# A nanobody against a Bacillaceae glutaredoxin domain

The surface this nanobody covers on its target, a glutaredoxin domain-containing protein from Bacillaceae, consists of a helix and the loops beside it. The helix presents basic, hydroxyl and aromatic side chains, while the loops offer aliphatic residues, glutamates and exposed backbone.

Target sequence: MKPILYTIDGCVECFQVRRHLLTANIEFREKNLLKDRKSATEVFTLVGEVIAPVFVDGEKIVKGLDICHL

Starting nanobody: EVQLVESGGGLVKPGGSLRLSCAASGFTFSERVMAWFRQAPGKEREFVSAIYEDGDTSYADSVKGRFTISRDNAKNSLYLQMNSLRAEDTAVYYCAAARIVPSSESGKTKSTYWGQGTLVTVSS

Folding the sequences together gives this model.
Amino acid sequence: MKPILYTIDGCVECFQVRRHLLTANIEFREKNLLKDRKSATEVFTLVGEVIAPVFVDGEKIVKGLDICHL
Amino acid sequence: EVQLVESGGGLVKPGGSLRLSCAASGFTFSERVMAWFRQAPGKEREFVSAIYEDGDTSYADSVKGRFTISRDNAKNSLYLQMNSLRAEDTAVYYCAAARIVPSSESGKTKSTYWGQGTLVTVSS
């Protein structure tokens, strides 16, 4: 299954990590926490907070600018 | 001082009903996503239901159609009506209050508060 990048609008870190993933040719689906209530709940469940960006690939969960190390 | 206090848990037979309450104080209740999570012995905490600032709701598939979340912003209270209870619903139920924030802000202010839990036991 494709990895998921969780984002929110107006988030500088989200822009940075999206650019990194595209440049690195890492395929992903993007889910916007402000437009999709289910996605906000998914992040809440996974990390105990409703934050972005969060990158999920199977069991691998990476938060914030650490995503730029992928 | 933030407090989330759950109540209404207890012992009930399969098919029965319970109503959980969560009384909140110390933050702006109306601006938070409110949620119920549960944790059975030996298992990880799992999502049950959430209700957003605008009243939109979300439910785990396992409880959809049986549980109803609601909030009363005037009373700073969150509720969970649990109907058609099953043995697998046995767990400690936790109230949670969250804001949606960038990850860079999560360490600077408290983004999520948790209650201490109320035990629900569904058993013959």

All structures here are models, and binding effects are predicted from them rather than measured. Numbering is sequential along each chain and follows no antibody scheme.

At the start, the binder's framework residues Phe37, Phe47 and Trp114 rest on the helix. Of its three variable loops, CDR1 touches target Phe44, CDR2 gathers around target Arg37, and CDR3 reaches the target's loops. Each round makes one or more swaps in the parent sequence, the best binder so far, and is compared with it.

## CDR3 and the target's loops

Q: What happens when CDR3 is changed from serine 103 to glutamate?

A: Predicted affinity is higher, and this variant becomes the parent sequence. Serine's hydrogen bond to target Glu13 is lost, but glutamate keeps the contact with target Ile51 and the backbone bond to Ala52, and reaches target Lys63 and Gly64. The added reach plausibly explains the gain.

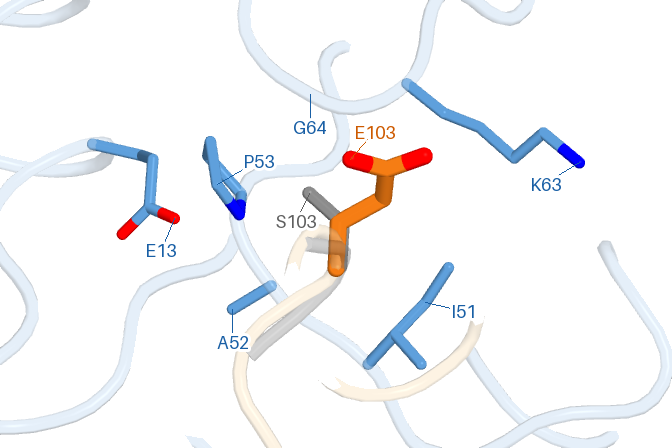
Serine 103 (old side chain, gray) to glutamate (new, orange), with target residues including Glu13, Ile51 and Lys63 in blue. Each close-up shows one of several predicted models, with close polar atoms joined by dashes; some don't hold up in repeat predictions, and the text doesn't count them.

Q: How does isoleucine 100 to leucine, in the same loop, fare?

A: It is strongly disfavored by the calculation. Ile100 nestles among target Ile8, Leu34 and Val50, whereas the leucine variant has no reliable modelled pose. The two side chains are hydrophobic isomers, which suggests that this patch is sensitive to shape.

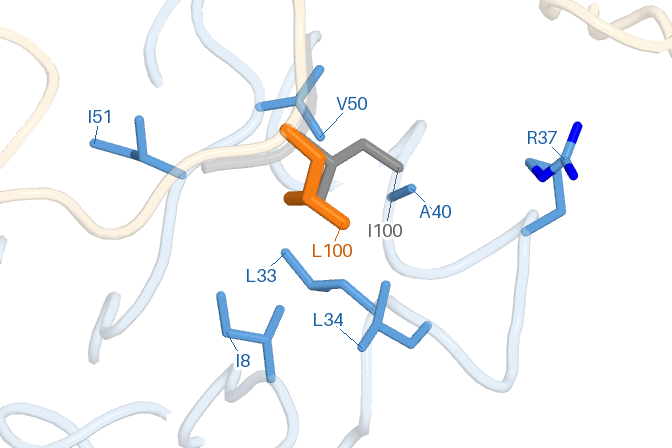
Isoleucine 100 to leucine, near target Ile8, Leu34 and Val50.

Q: What about valine 33 to isoleucine in CDR1, with isoleucine 100 to phenylalanine and threonine 112 to tyrosine in CDR3?

A: The set is predicted to be severely damaging, and the binder's placement becomes uncertain. In the parent sequence, Val33 and Thr112 only graze the target around Phe44, while Ile100 occupies the aliphatic patch. All three side chains grow, so crowding is possible, but none can be singled out.

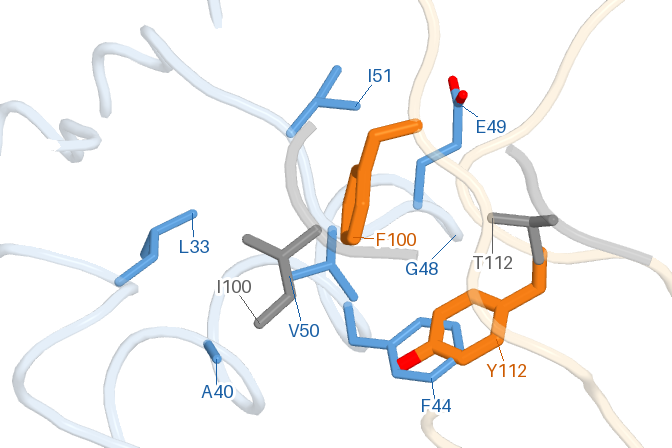
Isoleucine 100 to phenylalanine and threonine 112 to tyrosine, overlaid on the parent's pose near target Leu33, Phe44 and Val50.

Q: Suppose isoleucine 100 to leucine is paired with glutamate 103 to phenylalanine. What follows?

A: Predicted affinity is much lower. No dependable complex emerges to show whether phenylalanine could take over glutamate's contacts with target Ile51, Lys63 and Gly64. Leucine alone already brings a large penalty, so this round says little about position 103.

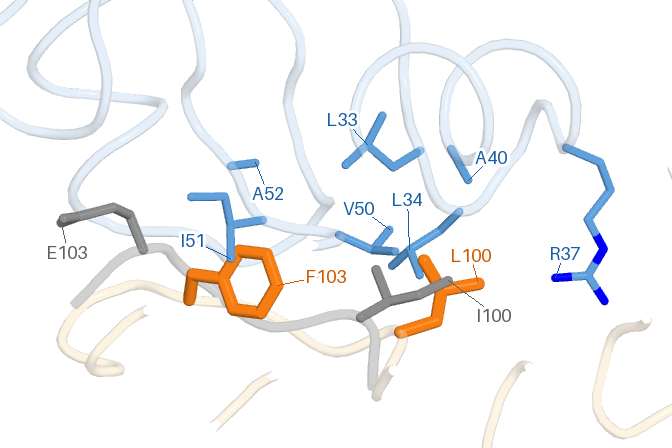
Isoleucine 100 to leucine and glutamate 103 to phenylalanine, superimposed on the parent's pose near target Leu34, Val50 and Ile51.

## CDR1 and the surroundings of target Phe44

Q: What does alanine 35 to methionine do in CDR1?

A: The calculation disfavors it. Either residue touches target Phe44, and binder Trp114 gains a contact there. However, binder Phe47 loses target Thr45, and binder Tyr52 loses both target Ala40 and its bond to the Thr41 backbone. The longer side chain may shift how the binder sits on the helix.

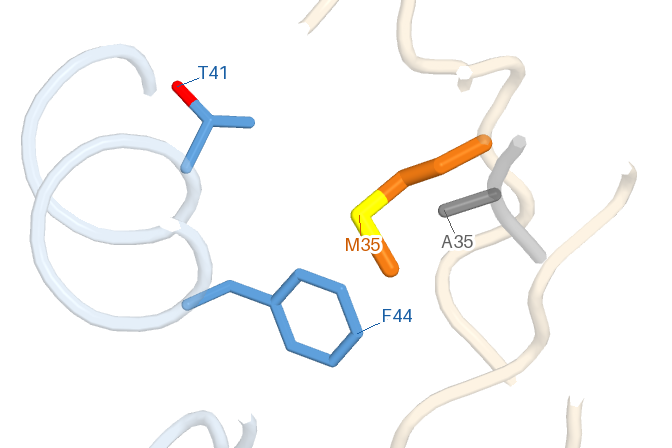
Alanine 35 to methionine, beside target Thr41 and Phe44.

Q: And threonine 112 to glutamate, near the end of CDR3?

A: This swap is predicted to be very damaging. Threonine lightly brushes target Phe44, Gly48, Glu49 and Val50. A carboxylate might be repelled by Glu49 or poorly solvated beside the nonpolar residues, though there is no trustworthy pose to confirm either idea.

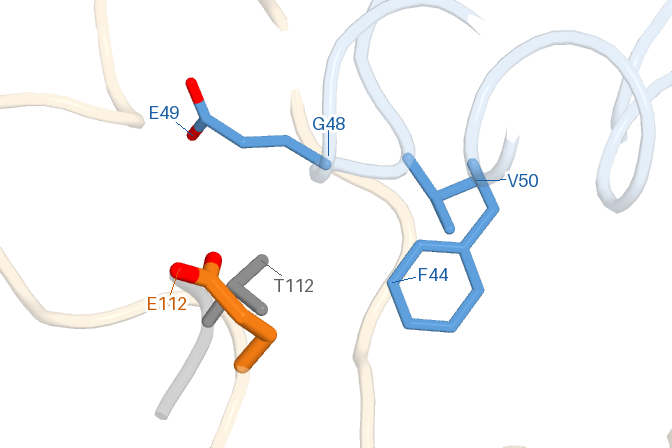
Threonine 112 to glutamate, with target Phe44, Gly48, Glu49 and Val50.

Q: How does the design respond to glutamate 31 to aspartate in CDR1?

A: Predicted affinity is essentially unchanged, and the parent sequence stays. Neither acid makes a lasting target contact, which probably explains the tolerance. Elsewhere, binder Glu53 gains a salt bridge to target Arg37, binder Ser111 loses its bond to target Glu49, and binder Pro102 replaces Ile100 against target Ile8.

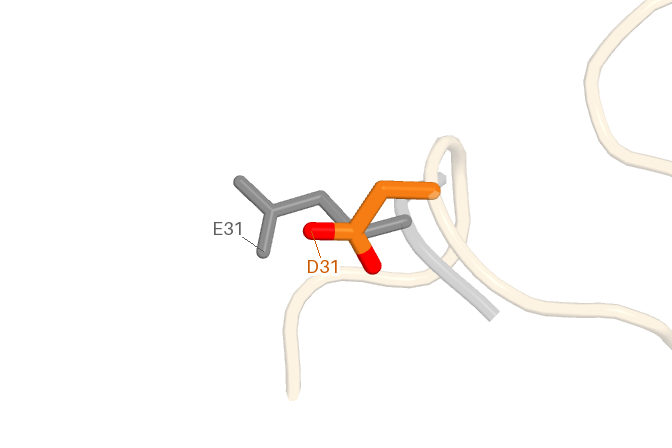
Glutamate 31 to aspartate, with no target residue near enough to draw.

## CDR2 and CDR3 across the helix and loops

Q: What comes of tyrosine 52 to aspartate and aspartate 54 to glutamate in CDR2, plus threonine 112 to tyrosine?

A: Predicted affinity is lower, with no convincing bound arrangement. In the parent sequence, Tyr52 lies against target Arg37 and Ala40 and hydrogen-bonds to the helix, while Asp54 pairs with that arginine. Removing the ring or lengthening the acid could cost these contacts, but the three swaps cannot be separated.

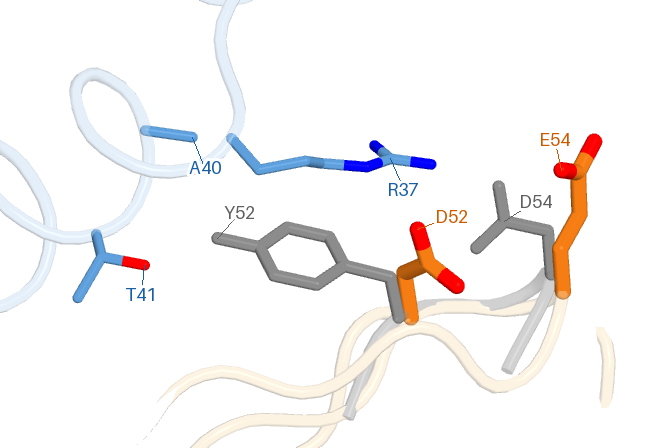
Tyrosine 52 to aspartate and aspartate 54 to glutamate, placed on the parent's pose beside target Arg37, Ala40 and Thr41.

Q: Within CDR3, what is the effect of isoleucine 100 to valine with serine 111 to isoleucine?

A: The pair is heavily disfavored by the calculation, which cannot settle on a pose. Valine offers the target's aliphatic patch less surface, and isoleucine cannot reproduce serine's side-chain hydrogen bond to target Glu49. Either swap could be responsible.

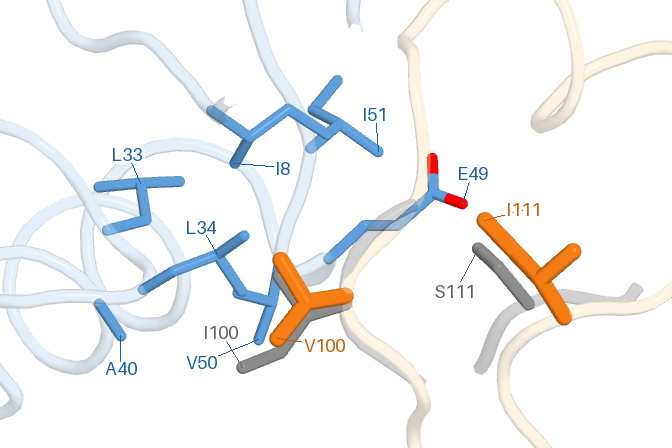
Isoleucine 100 to valine and serine 111 to isoleucine, near target Ile8, Leu34, Glu49 and Val50.

Q: Where do glutamate 53 to aspartate in CDR2 and alanine 98 to serine in CDR3 leave the design?

A: They are predicted to be damaging. Asp53 forms a salt bridge with target Arg37, which glutamate only skims, and Ser98 meets target Phe44 as alanine does. Burying a hydroxyl against that ring may cost more than the bridge returns, although neither swap is tested alone.

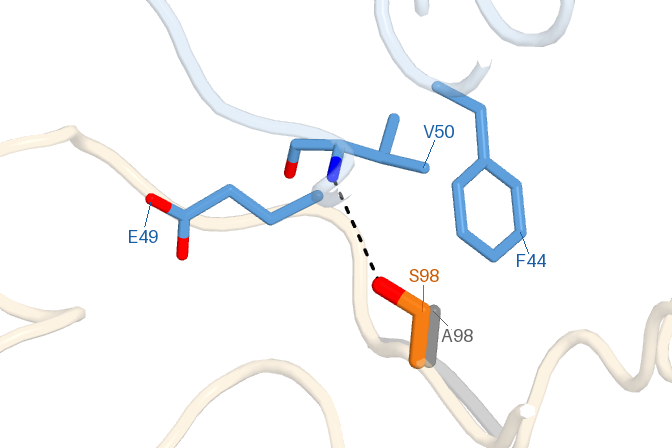
Alanine 98 to serine, beside target Phe44, Glu49 and Val50.

Q: Take aspartate 54 to threonine and serine 58 to histidine in CDR2, with proline 102 to phenylalanine in CDR3. What results?

A: Predicted affinity is far lower, and the binding geometry is unresolved. Threonine lacks the charge that pairs Asp54 with target Arg37. The other swaps put large rings where the parent sequence makes only glancing contact, near target Thr41 and around target Ile8 and Cys11. Lost charge, crowding or altered loop shape could each contribute.

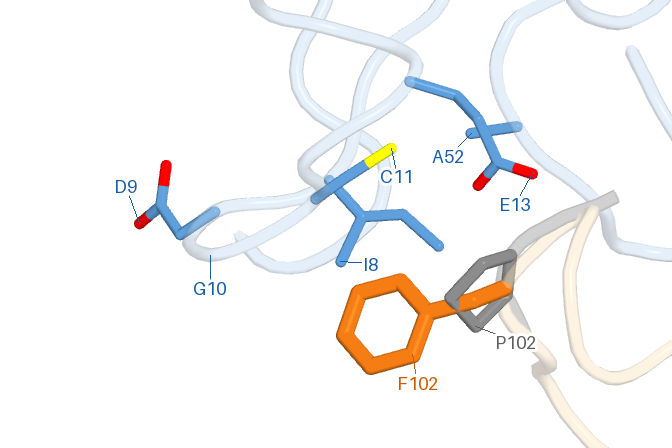
Proline 102 to phenylalanine, near target Ile8, Cys11, Glu13 and Ala52.

Q: What does the calculation make of isoleucine 100 to glutamate?

A: It strongly disfavors the swap and finds no credible pose. Target Ile8, Leu34 and Val50, which surround the isoleucine, offer a carboxylate no partner, so the cost of shedding its water would presumably go unpaid.

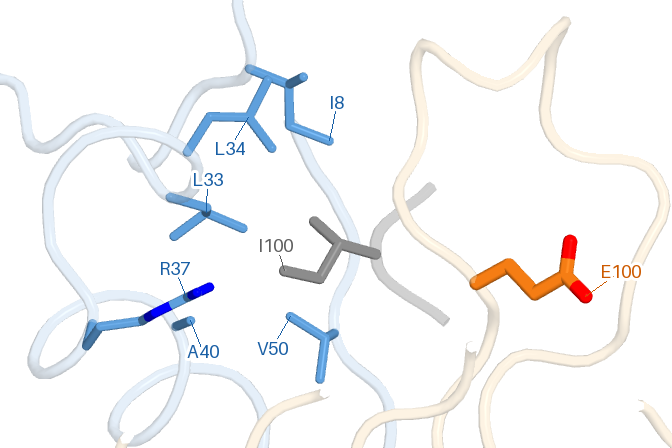
Isoleucine 100 to glutamate, overlaid on the parent's pose among target Ile8, Leu34 and Val50.

Q: How about serine 58 to aspartate in CDR2 with serine 111 to threonine in CDR3?

A: The pair is predicted to be highly advantageous, and both swaps enter the parent sequence. Where serine hardly reaches target Thr41, Asp58 presses against it and forms a hydrogen bond, a natural role for a carboxylate facing a hydroxyl. Thr111 gives up the bond to target Glu49.

Binder Ala96 and Trp114 also gain contact with target Phe44, and binder Pro102 takes over from Ile100 at target Ile8. A closer fit on the helix is a likely explanation, but the credit belongs to the pair.

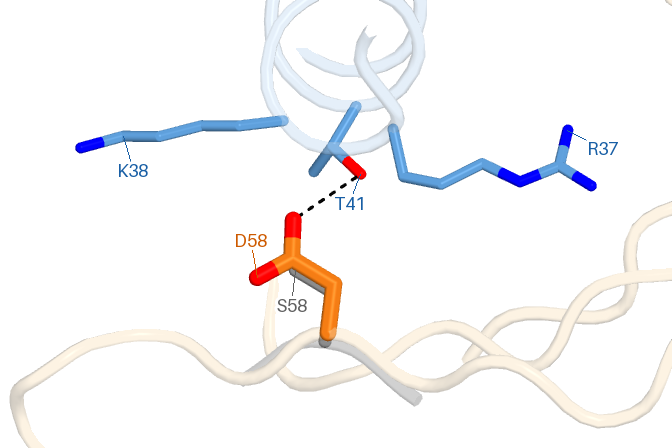
Serine 58 to aspartate, with target Arg37, Lys38 and Thr41.

Q: What happens with valine 101 to tyrosine in CDR3?

A: Predicted affinity is sharply lower. The backbone hydrogen bonds to target Val50 and Ala52 persist, and binder Ser104 adds contact with target Glu13, so the contacts do not explain the loss. Perhaps valine's branching helps hold the backbone extended.

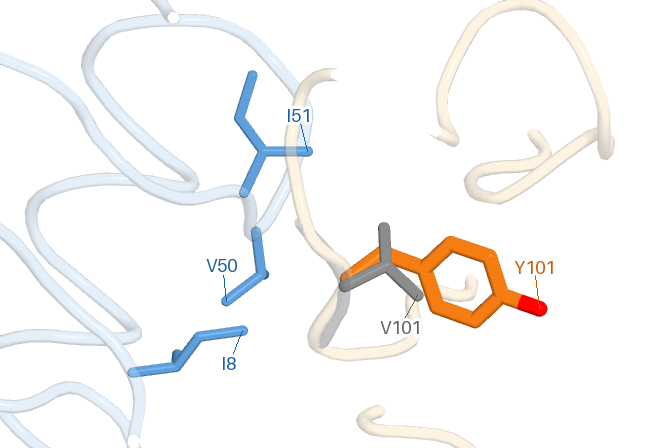
Valine 101 to tyrosine, near target Ile8, Val50 and Ile51.

Q: What of tyrosine 52 to phenylalanine in CDR2, joined by glutamate 103 to tyrosine and serine 106 to threonine in CDR3?

A: The combination is favored by the calculation, and all three are carried forward. Phe52 forfeits tyrosine's hydrogen bonds but lies against target Arg37, Ala40 and Thr41. Tyr103 keeps glutamate's partners, and Thr106, like serine, scarcely meets target Glu49 and Ile51. A ring at 103 may cover its patch more fully, though the contacts reveal no clear cause.

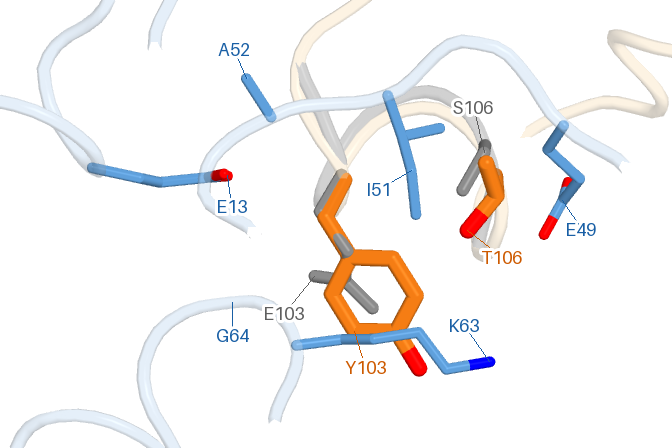
Glutamate 103 to tyrosine and serine 106 to threonine, near target Glu49, Ile51, Lys63 and Gly64.

Q: How do aspartate 58 to histidine, valine 101 to leucine and threonine 106 to arginine perform in these same loops?

A: Together they are predicted to be very damaging. In the current parent sequence, Asp58 has a salt bridge to target Lys38 as well as its hydrogen bond to Thr41. Histidine still touches the helix but makes neither bond, while Leu101 preserves the backbone pairing.

Binder Arg106 and Thr111 gain a salt bridge and a hydrogen bond, respectively, to target Glu49, and binder Lys64 no longer sits near the like-charged target Lys38. These gains appear to be outweighed, possibly by the losses at 58 or the altered shape at 101.

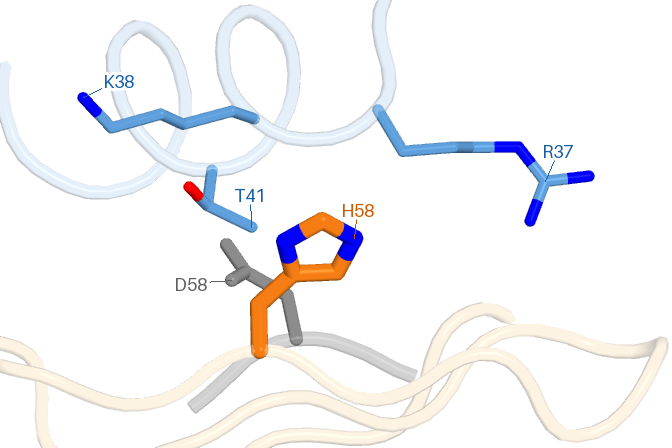
Aspartate 58 to histidine, beside target Arg37, Lys38 and Thr41.

## The whole interface

The best design of the series is: EVQLVESGGGLVKPGGSLRLSCAASGFTFSERVMAWFRQAPGKEREFVSAIFEDGDTDYADSVKGRFTISRDNAKNSLYLQMNSLRAEDTAVYYCAAARIVPYSETGKTKTTYWGQGTLVTVSS

Its predicted affinity is far higher than that of the start, from which it differs by Phe52, Asp58, Tyr103, Thr106 and Thr111. Its interface is modelled with confidence.

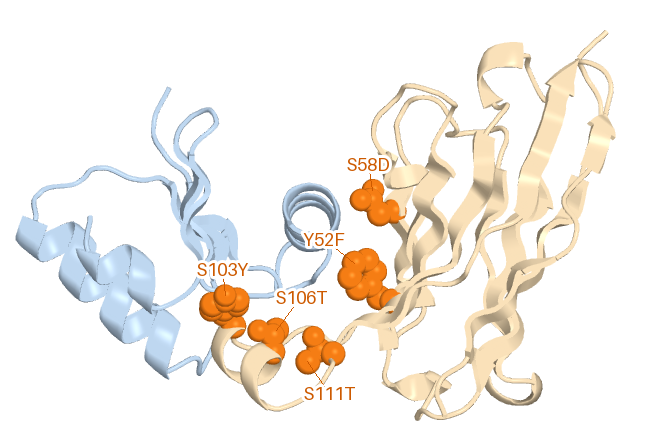
The final complex, with the target pale blue, the binder pale orange and side chains that differ from the start as orange spheres.

Along the helix, the predictions favor an aromatic ring at binder position 52 with acids nearby: Asp54 and Asp56 for target Arg37, and Asp58 for target Lys38 and Thr41. Around target Phe44, they favor the binder's small Ala35, Ala96 and Ala98 alongside aromatic Phe37 and Trp114, with binder Phe47 covering the neighboring threonines.

Against the loops, they favor binder Ile100 in the aliphatic patch, Val101 pairing with the target backbone, and a large side chain at 103 that spans target Ile51, Lys63 and Gly64.

The predictions argue against replacing binder Ile100, since every variant that does so fares far worse, and against methionine at 35, tyrosine at 101 and glutamate at 112. They also give no assurance that an extra salt bridge will help: here, preserving the fit of the nonpolar side chains appears to be the safer guide.